The target is an antibiotic biosynthesis monooxygenase from Planctomycetota, or possibly one domain of it.

Target sequence: MKKKEAKNVITGFTHYTTKPGTGETFLFHCQAFMKQTRTESGCIHFELFQSHTCSTCFIIYHKWESAKVWEEHLNMKYTAEFINAINHIVDKVELIEASETPDTFV

The site spans a helical stretch from W70 to N87, the loop residue V90 and neighboring strands. The binder is a nanobody, numbered sequentially rather than by an antibody scheme.

Starting binder: QVQLVESGGGLVQAGGSLRLSCAASRSNFLYYVVGWYRQAPGKQRELVADITSVGTTNYADSVKGRFTIARDNAKNTAYLQMNSLKPEDTAVYYCNAKNQFNKDDELWGQGTQVTVSS

The predicted pose of the binder on its target:
């Protein structure tokens, strides 16, 4: 997995800010979404984190083998269903796309 | 800045069809309700159609049965298929995207002219 060419890989960090008291509901929807997403053959990583210092702050780290796989994921019905399901409990969503930096940068 | 770019407008005879496209330069439409508004000279801008991330559609009564909205989240693109066009449909059509989570995050395109001649 780590041997995939970095320039073809799609990496993202999606930050969610939830309403107070909705964390369990958010995690419930995330659990279902992660289960479905992890069955996709081109999904390298799909991991949920909660901030230690901000109980309403969550991050999904996600990594995909290619843009094609990422496009397929974005068009899955369950991806849209997840977004709709969290609509009333999430105040902010921010996607940060990134690339790994070269180990041998001169 | 993220911007919406409309295309597909033009001049068409009554009864004809046009397909409008709306593309975001860097935004992921996944988080947005996407739609079209139109504005004829001297009139207020009005909603034509919108579509949620799960594909739930809403249409103005004046276009129901003639217009179809669709979206492709991977391409950050939404489409408005306009059939059976009437002179009354003549307007500037604006793409709009409203973030479902951040109420202050609303995007507008520059508009594309649709002119329907008899």
């Amino acid at each position: 997995m780590k041997k995939k060419e970095a320039k073809n890989v799609i990496t993202g960090f999606t930050h969610y800010t939830t309403k107070p008291g909705t964390g369990e509901t958010f995690l419930f929807h995330c659990q279902a979404f992660m289960k479905q997403t992890r069955t996709e053959s081109g999904c390298i990583h799909f991991e949920l984190f909660q901030s230690h210092t901000c109980s309403t702050c969550f991050i999904i780290y996600h990594k995909w083998e290619s843009a094609k796989v990422w496009e397929e994921h974005l068009n899955m019905k369950y991806t849209a269903e997840f977004i709709n399901a969290i609509n009333h409990i999430v105040d902010k969503v921010e996607l940060i796309e990134a690339s790994e930096t070269p180990d041998t940068f001169v | 800045q993220v911007q919406l770019v409309e295309s597909g407008g033009g001049l068409v005879q009554a009864g004809g069809s046009l397909r409008l496209s709306c593309a975001a330069s860097r935004s992921n439409f996944l988080y947005y309700v996407v739609g079209w508004y139109r504005q004829a000279p001297g009139k207020q801008r009005e909603l034509v159609a919108d579509i949620t991330s799960v594909g739930t559609t809403n249409y103005a009564d004046s276009v129901k049965g003639r217009f179809t909205i669709a979206r492709d989240n991977a391409k950050n693109t939404a489409y408005l298929q306009m059939n059976s066009l009437k002179p009354e449909d003549t307007a500037v059509y604006y793409c709009n995207a409203k973030n479902q989570f951040n109420k202050d995050d609303e995007l507008w395109g520059q508009g594309t002219q649709v002119t329907v001649s008899s």

All structures and binding changes here are computed by a model, not measured. Each round alters the parent, the best design so far. The first parent has no reliable pose on the target.

## Round 1: F101L and N102H

Binder F101 and N102, both in CDR3, have no known contacts. Judged against the parent, F101L with N102H confers diminished predicted binding. The pose stays uncertain, and the effects of losing one ring and adding another cannot be separated.

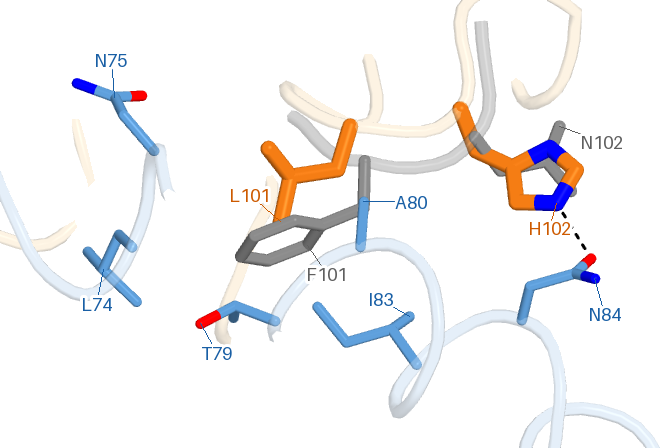
F101L and N102H near target L74, I83 and N84, with the old binder laid onto the new pose (old side chains gray, new orange, target residues blue). Each close-up shows one of several predicted models, with close polar atoms joined by dashes; the description keeps to bonds found in a majority of the models.

## Round 2: L30V, Y31A and N102S

Binder L30 and Y31 in CDR1, like N102, lack assigned partners. L30V, Y31A and N102S yield a binder expected to grip less firmly than the parent. No dependable pose emerges; shrinking all three side chains may remove useful surface.

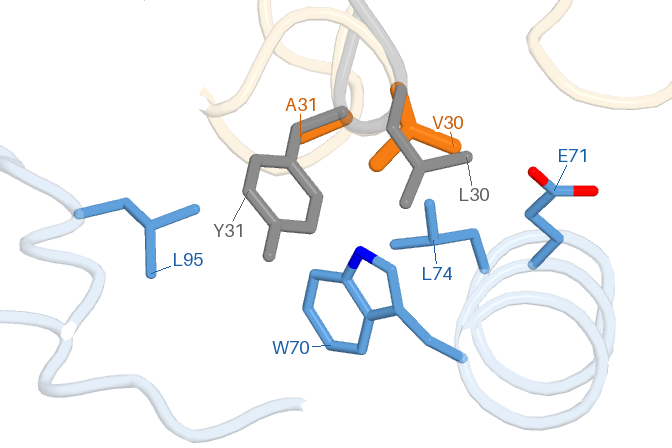
L30V and Y31A near target W70, L74 and L95, with the old binder overlaid on the new pose.

## Round 3: L30M, S53T and F101Y

L30M, S53T and F101Y alter one unplaced residue in each binder CDR. The variant's predicted affinity decreases. Though conservative, the replacements leave the pose unresolved, and no contact explains the loss.

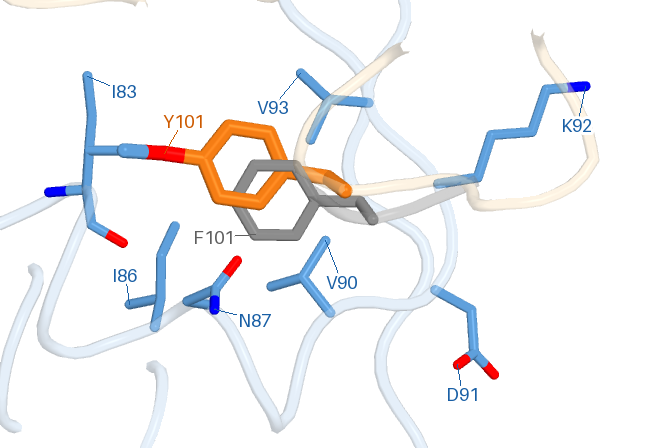
F101Y near target I83, N87 and V93.

## Round 4: Y31V and F101M

Y31V and F101M exchange two binder rings, neither with known partners, for nonaromatic side chains. Modelled binding after these replacements: reduced. Placement remains uncertain, and either could be responsible.

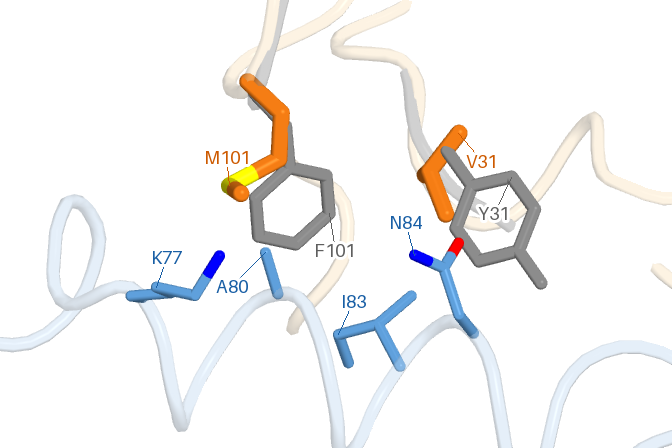
Y31V and F101M near target A80, I83 and N84, with the old binder overlaid on the new pose.

## Round 5: L30A

L30A trims an unplaced CDR1 leucine to a methyl group. Judged against the parent, it weakens predicted binding. There is still no trustworthy pose, but the leucine's nonpolar bulk may be useful.

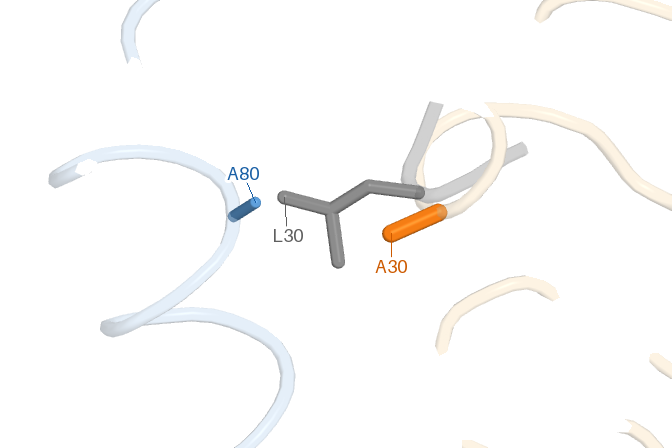
L30A near target A80, with the old binder overlaid on the new pose.

## Round 6: F101Y

F101Y alone adds a hydroxyl to a CDR3 ring whose contacts are unknown. The resulting binder is predicted to hold the target less firmly than the parent. A polar tip may be unwelcome, though no reliable pose supports that inference.

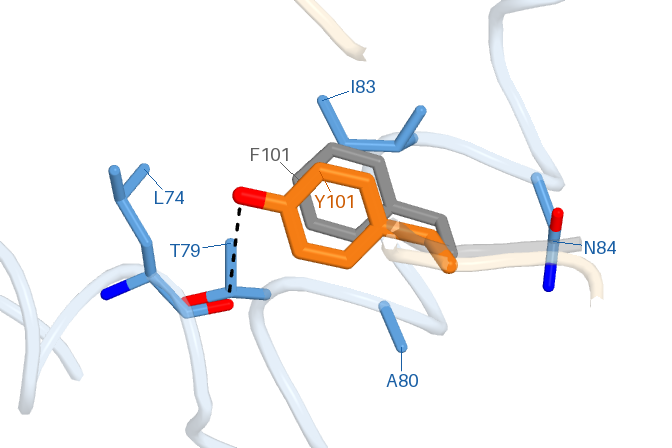
F101Y near target L74, A80 and I83, with the old binder overlaid on the new pose.

## Round 7: F101L

F101L makes the same unplaced residue branched and aliphatic. The variant's computed affinity falls. Its pose is unsettled, but hydrophobicity alone seems insufficient here in this parent.

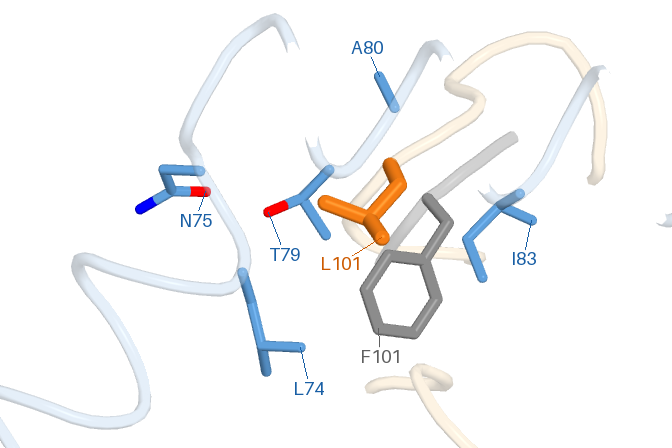
F101L near target L74, T79 and I83, with the old binder overlaid on the new pose.

## Round 8: Y31R and S53L

Y31R brings positive charge to CDR1 and S53L nonpolar bulk to CDR2, at positions without established contacts. Predicted binding after the pair: reduced. With no credible pose, the cause is unclear.

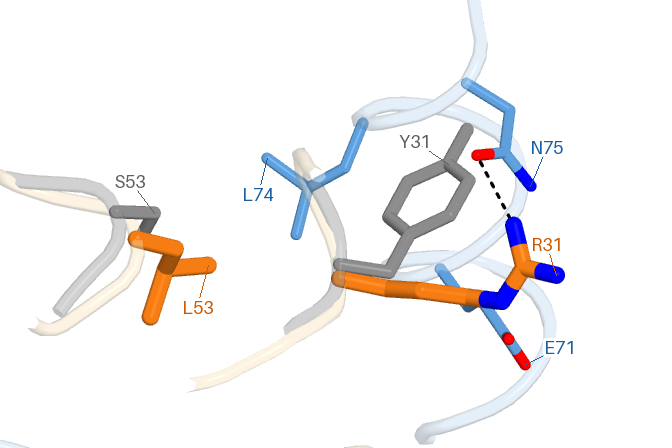
Y31R and S53L near target E71, L74 and N75, with the old binder overlaid on the new pose.

## Round 9: N28Q, L30G and Q100S

N28Q lengthens a CDR1 amide, L30G removes a side chain, and Q100S shortens one in CDR3; none of the old residues has known partners. Against the parent, the set confers diminished modelled binding. The pose remains doubtful. Losing L30 may contribute, as round 5 suggests.

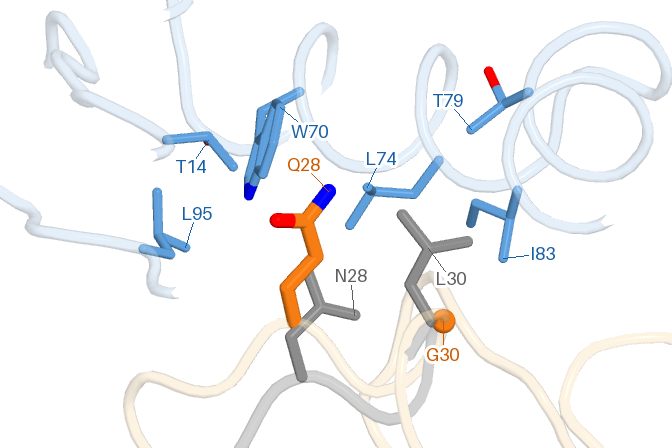
N28Q and L30G near target W70, L74 and I83.

## Round 10: Y31N

Y31N puts a small amide in place of the unplaced CDR1 tyrosine. This binder is expected to grip less firmly than the parent. It has no reliable pose, but the position may prefer a larger or less polar group.

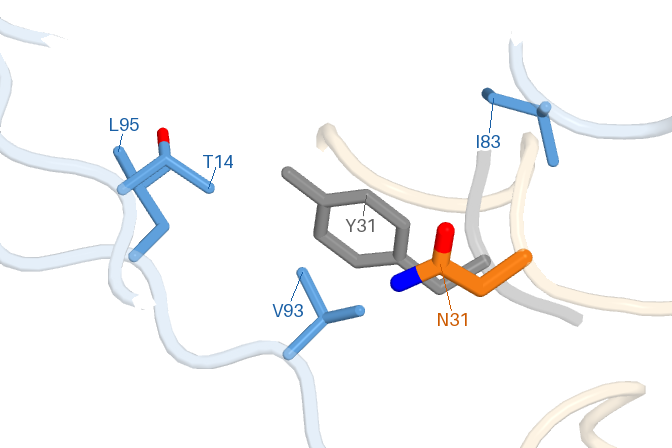
Y31N near target I83, V93 and L95.

## Round 11: Y31D

Y31D gives a negative charge to the same position, whose partners are unknown. The variant's predicted affinity decreases. Placement is again uncertain, and the result echoes that of the similarly small, polar asparagine.

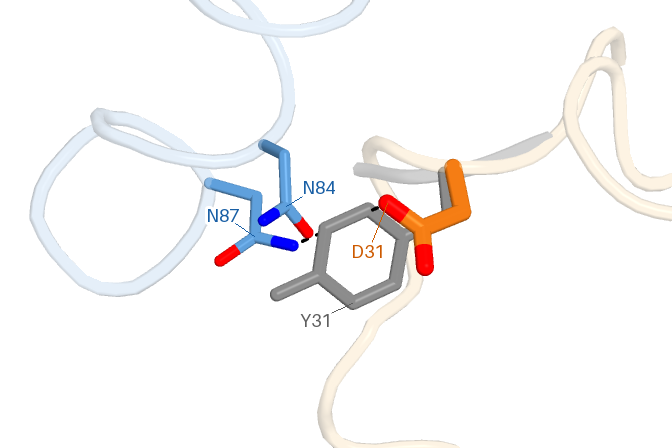
Y31D near target N84 and N87, with the old binder overlaid on the new pose.

## Round 12: N28I, V33I and F101Y

N28I and V33I add nonpolar bulk to CDR1 alongside F101Y, all at positions without assigned contacts. Computed binding after the three: reduced. The pose stays unresolved. F101Y is unfavorable alone, so the isoleucines cannot be judged separately.

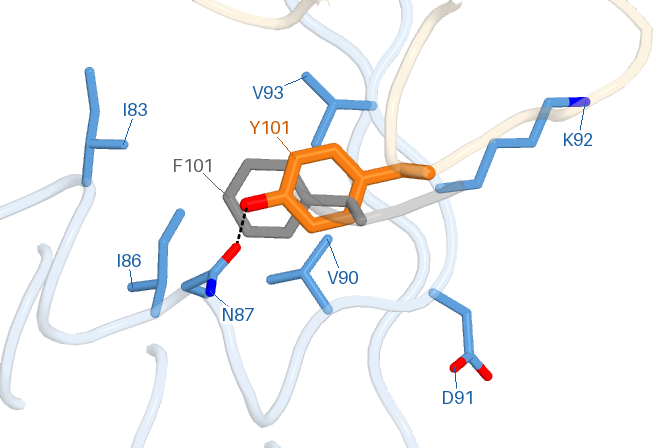
F101Y near target I86, V90 and V93.

## Round 13: Y31F

Y31F removes the hydroxyl from the unplaced CDR1 tyrosine. Judged against the parent, it confers improved predicted binding. The binder now has a credible pose, with F31 resting on target I83 and V93. These nonpolar side chains probably welcome a ring but offer nothing to repay stripping water from a hydroxyl, amide or carboxylate, which would also account for Y31N and Y31D. Y31F is carried forward.

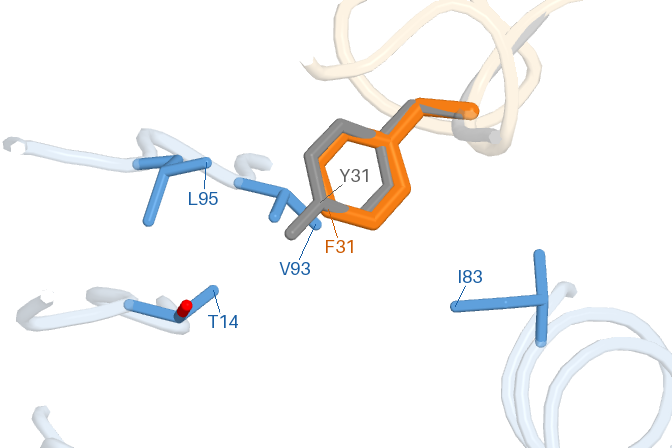
Y31F near target I83, V93 and L95.

## Round 14: F101M and D104G

In CDR3, F101M replaces a ring touching target I83, I86, N87, V90, K92 and V93, while D104G removes an acid with no stable target contact. The pair yields a binder predicted to grip more firmly than the parent.

M101 retains only N87, V90 and V93, but binder L30 gains target A80 and binder V54 gains target E81. A flexible methionine or a freer glycine backbone may let the loops settle differently. Neither earns sole credit, and F101M was part of an unfavorable pair in round 4. Both are kept.

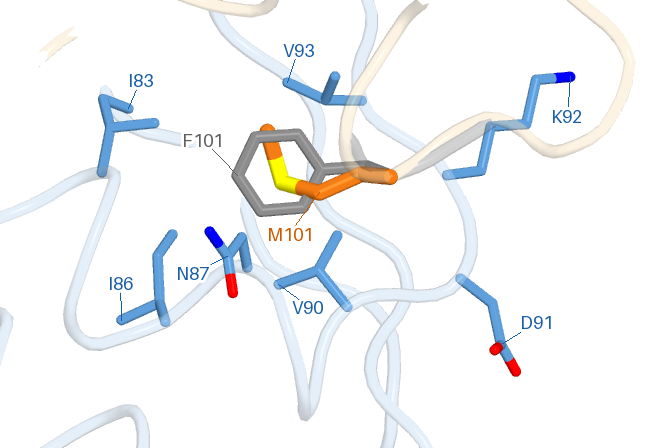
F101M near target N87, V90 and V93.

## Round 15: S27G, N28L and V54P

S27G and N28L alter CDR1, where S27 makes no lasting contact and N28 touches target L95. V54P alters a CDR2 residue lying against target A80, E81 and N84. The variant's predicted affinity increases.

L28 reaches target W70 and L74 as well as L95, a hydrophobic cluster that plausibly suits leucine better than an amide. P54 keeps A80 and N84, loses E81 and may stiffen its loop. G27 has no persistent contact. The gain belongs to the set, and all three pass into the new parent.

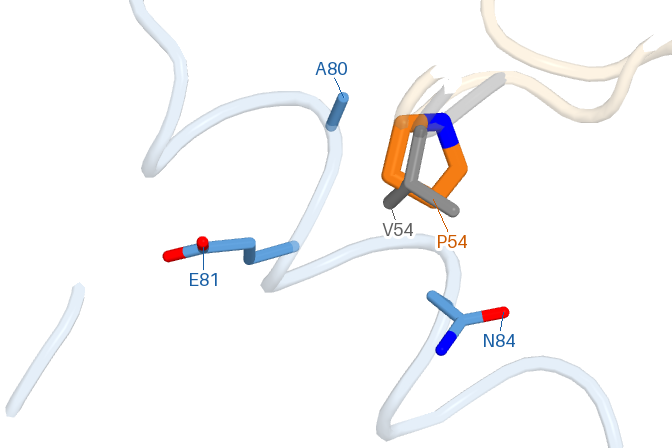
V54P near target A80, E81 and N84.

## Round 16: F31I, N99L and Q100K

F31I replaces the CDR1 ring lying on target I83 and V93. In CDR3, N99L changes a residue that only grazes V93, and Q100K one that meets N87. Modelled binding after the three: greatly reduced.

The pose becomes unreliable again. Isoleucine may fail to fill the ring's space, but the added leucine or the lysine's charge could also be at fault. The parent is retained.

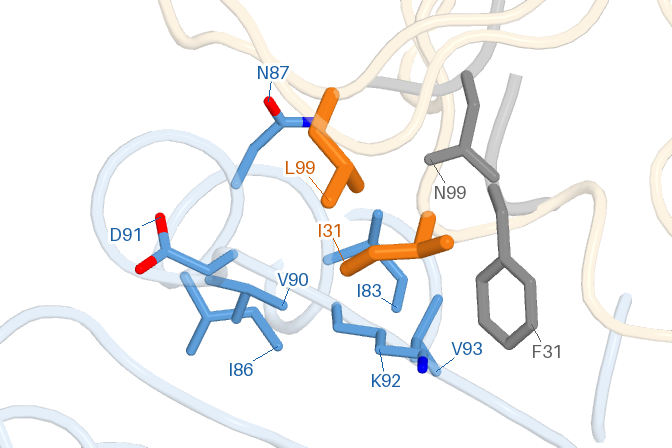
F31I and N99L near target I83, N87 and V93.

## What the target wants

The best design comes from round 15 and carries S27G, N28L, Y31F, V54P, F101M and D104G. It has a confidently modelled interface and is predicted to bind far better than the start.

Final binder: QVQLVESGGGLVQAGGSLRLSCAASRGLFLFYVVGWYRQAPGKQRELVADITSPGTTNYADSVKGRFTIARDNAKNTAYLQMNSLKPEDTAVYYCNAKNQMNKGDELWGQGTQVTVSS

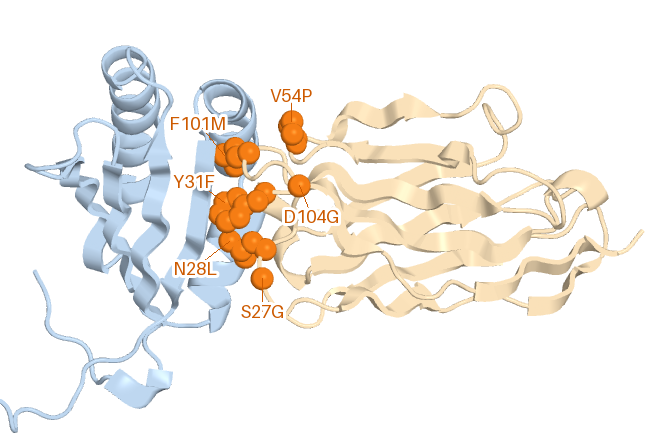
The final complex, target pale blue and binder pale orange, with side chains that differ from the start as orange spheres.

The predictions favor a nonpolar CDR1, with L28 on target W70, L74 and L95, L30 on T79, A80 and I83, and F31 on I83 and V93. Phenylalanine at 31 has the clearest support, since its benefit appears in isolation.

In CDR2 they favor compact residues, S53 against target A80 and P54 against A80 and N84. In CDR3, the neutral Q100 meets target N87, and the flexible, nonpolar M101, accompanied by G104, covers N87, V90 and V93. Binder N102 lies against target K92 and hydrogen-bonds to the backbone of V93. Binder framework residue A74 touches target E71 and makes a backbone hydrogen bond to N75.

The predictions disfavor polar or charged groups at binder position 31, shrinking L30, and combining F31I, N99L and Q100K. They also disfavor tyrosine or leucine at 101, though only the poorly placed starting binder provides that evidence.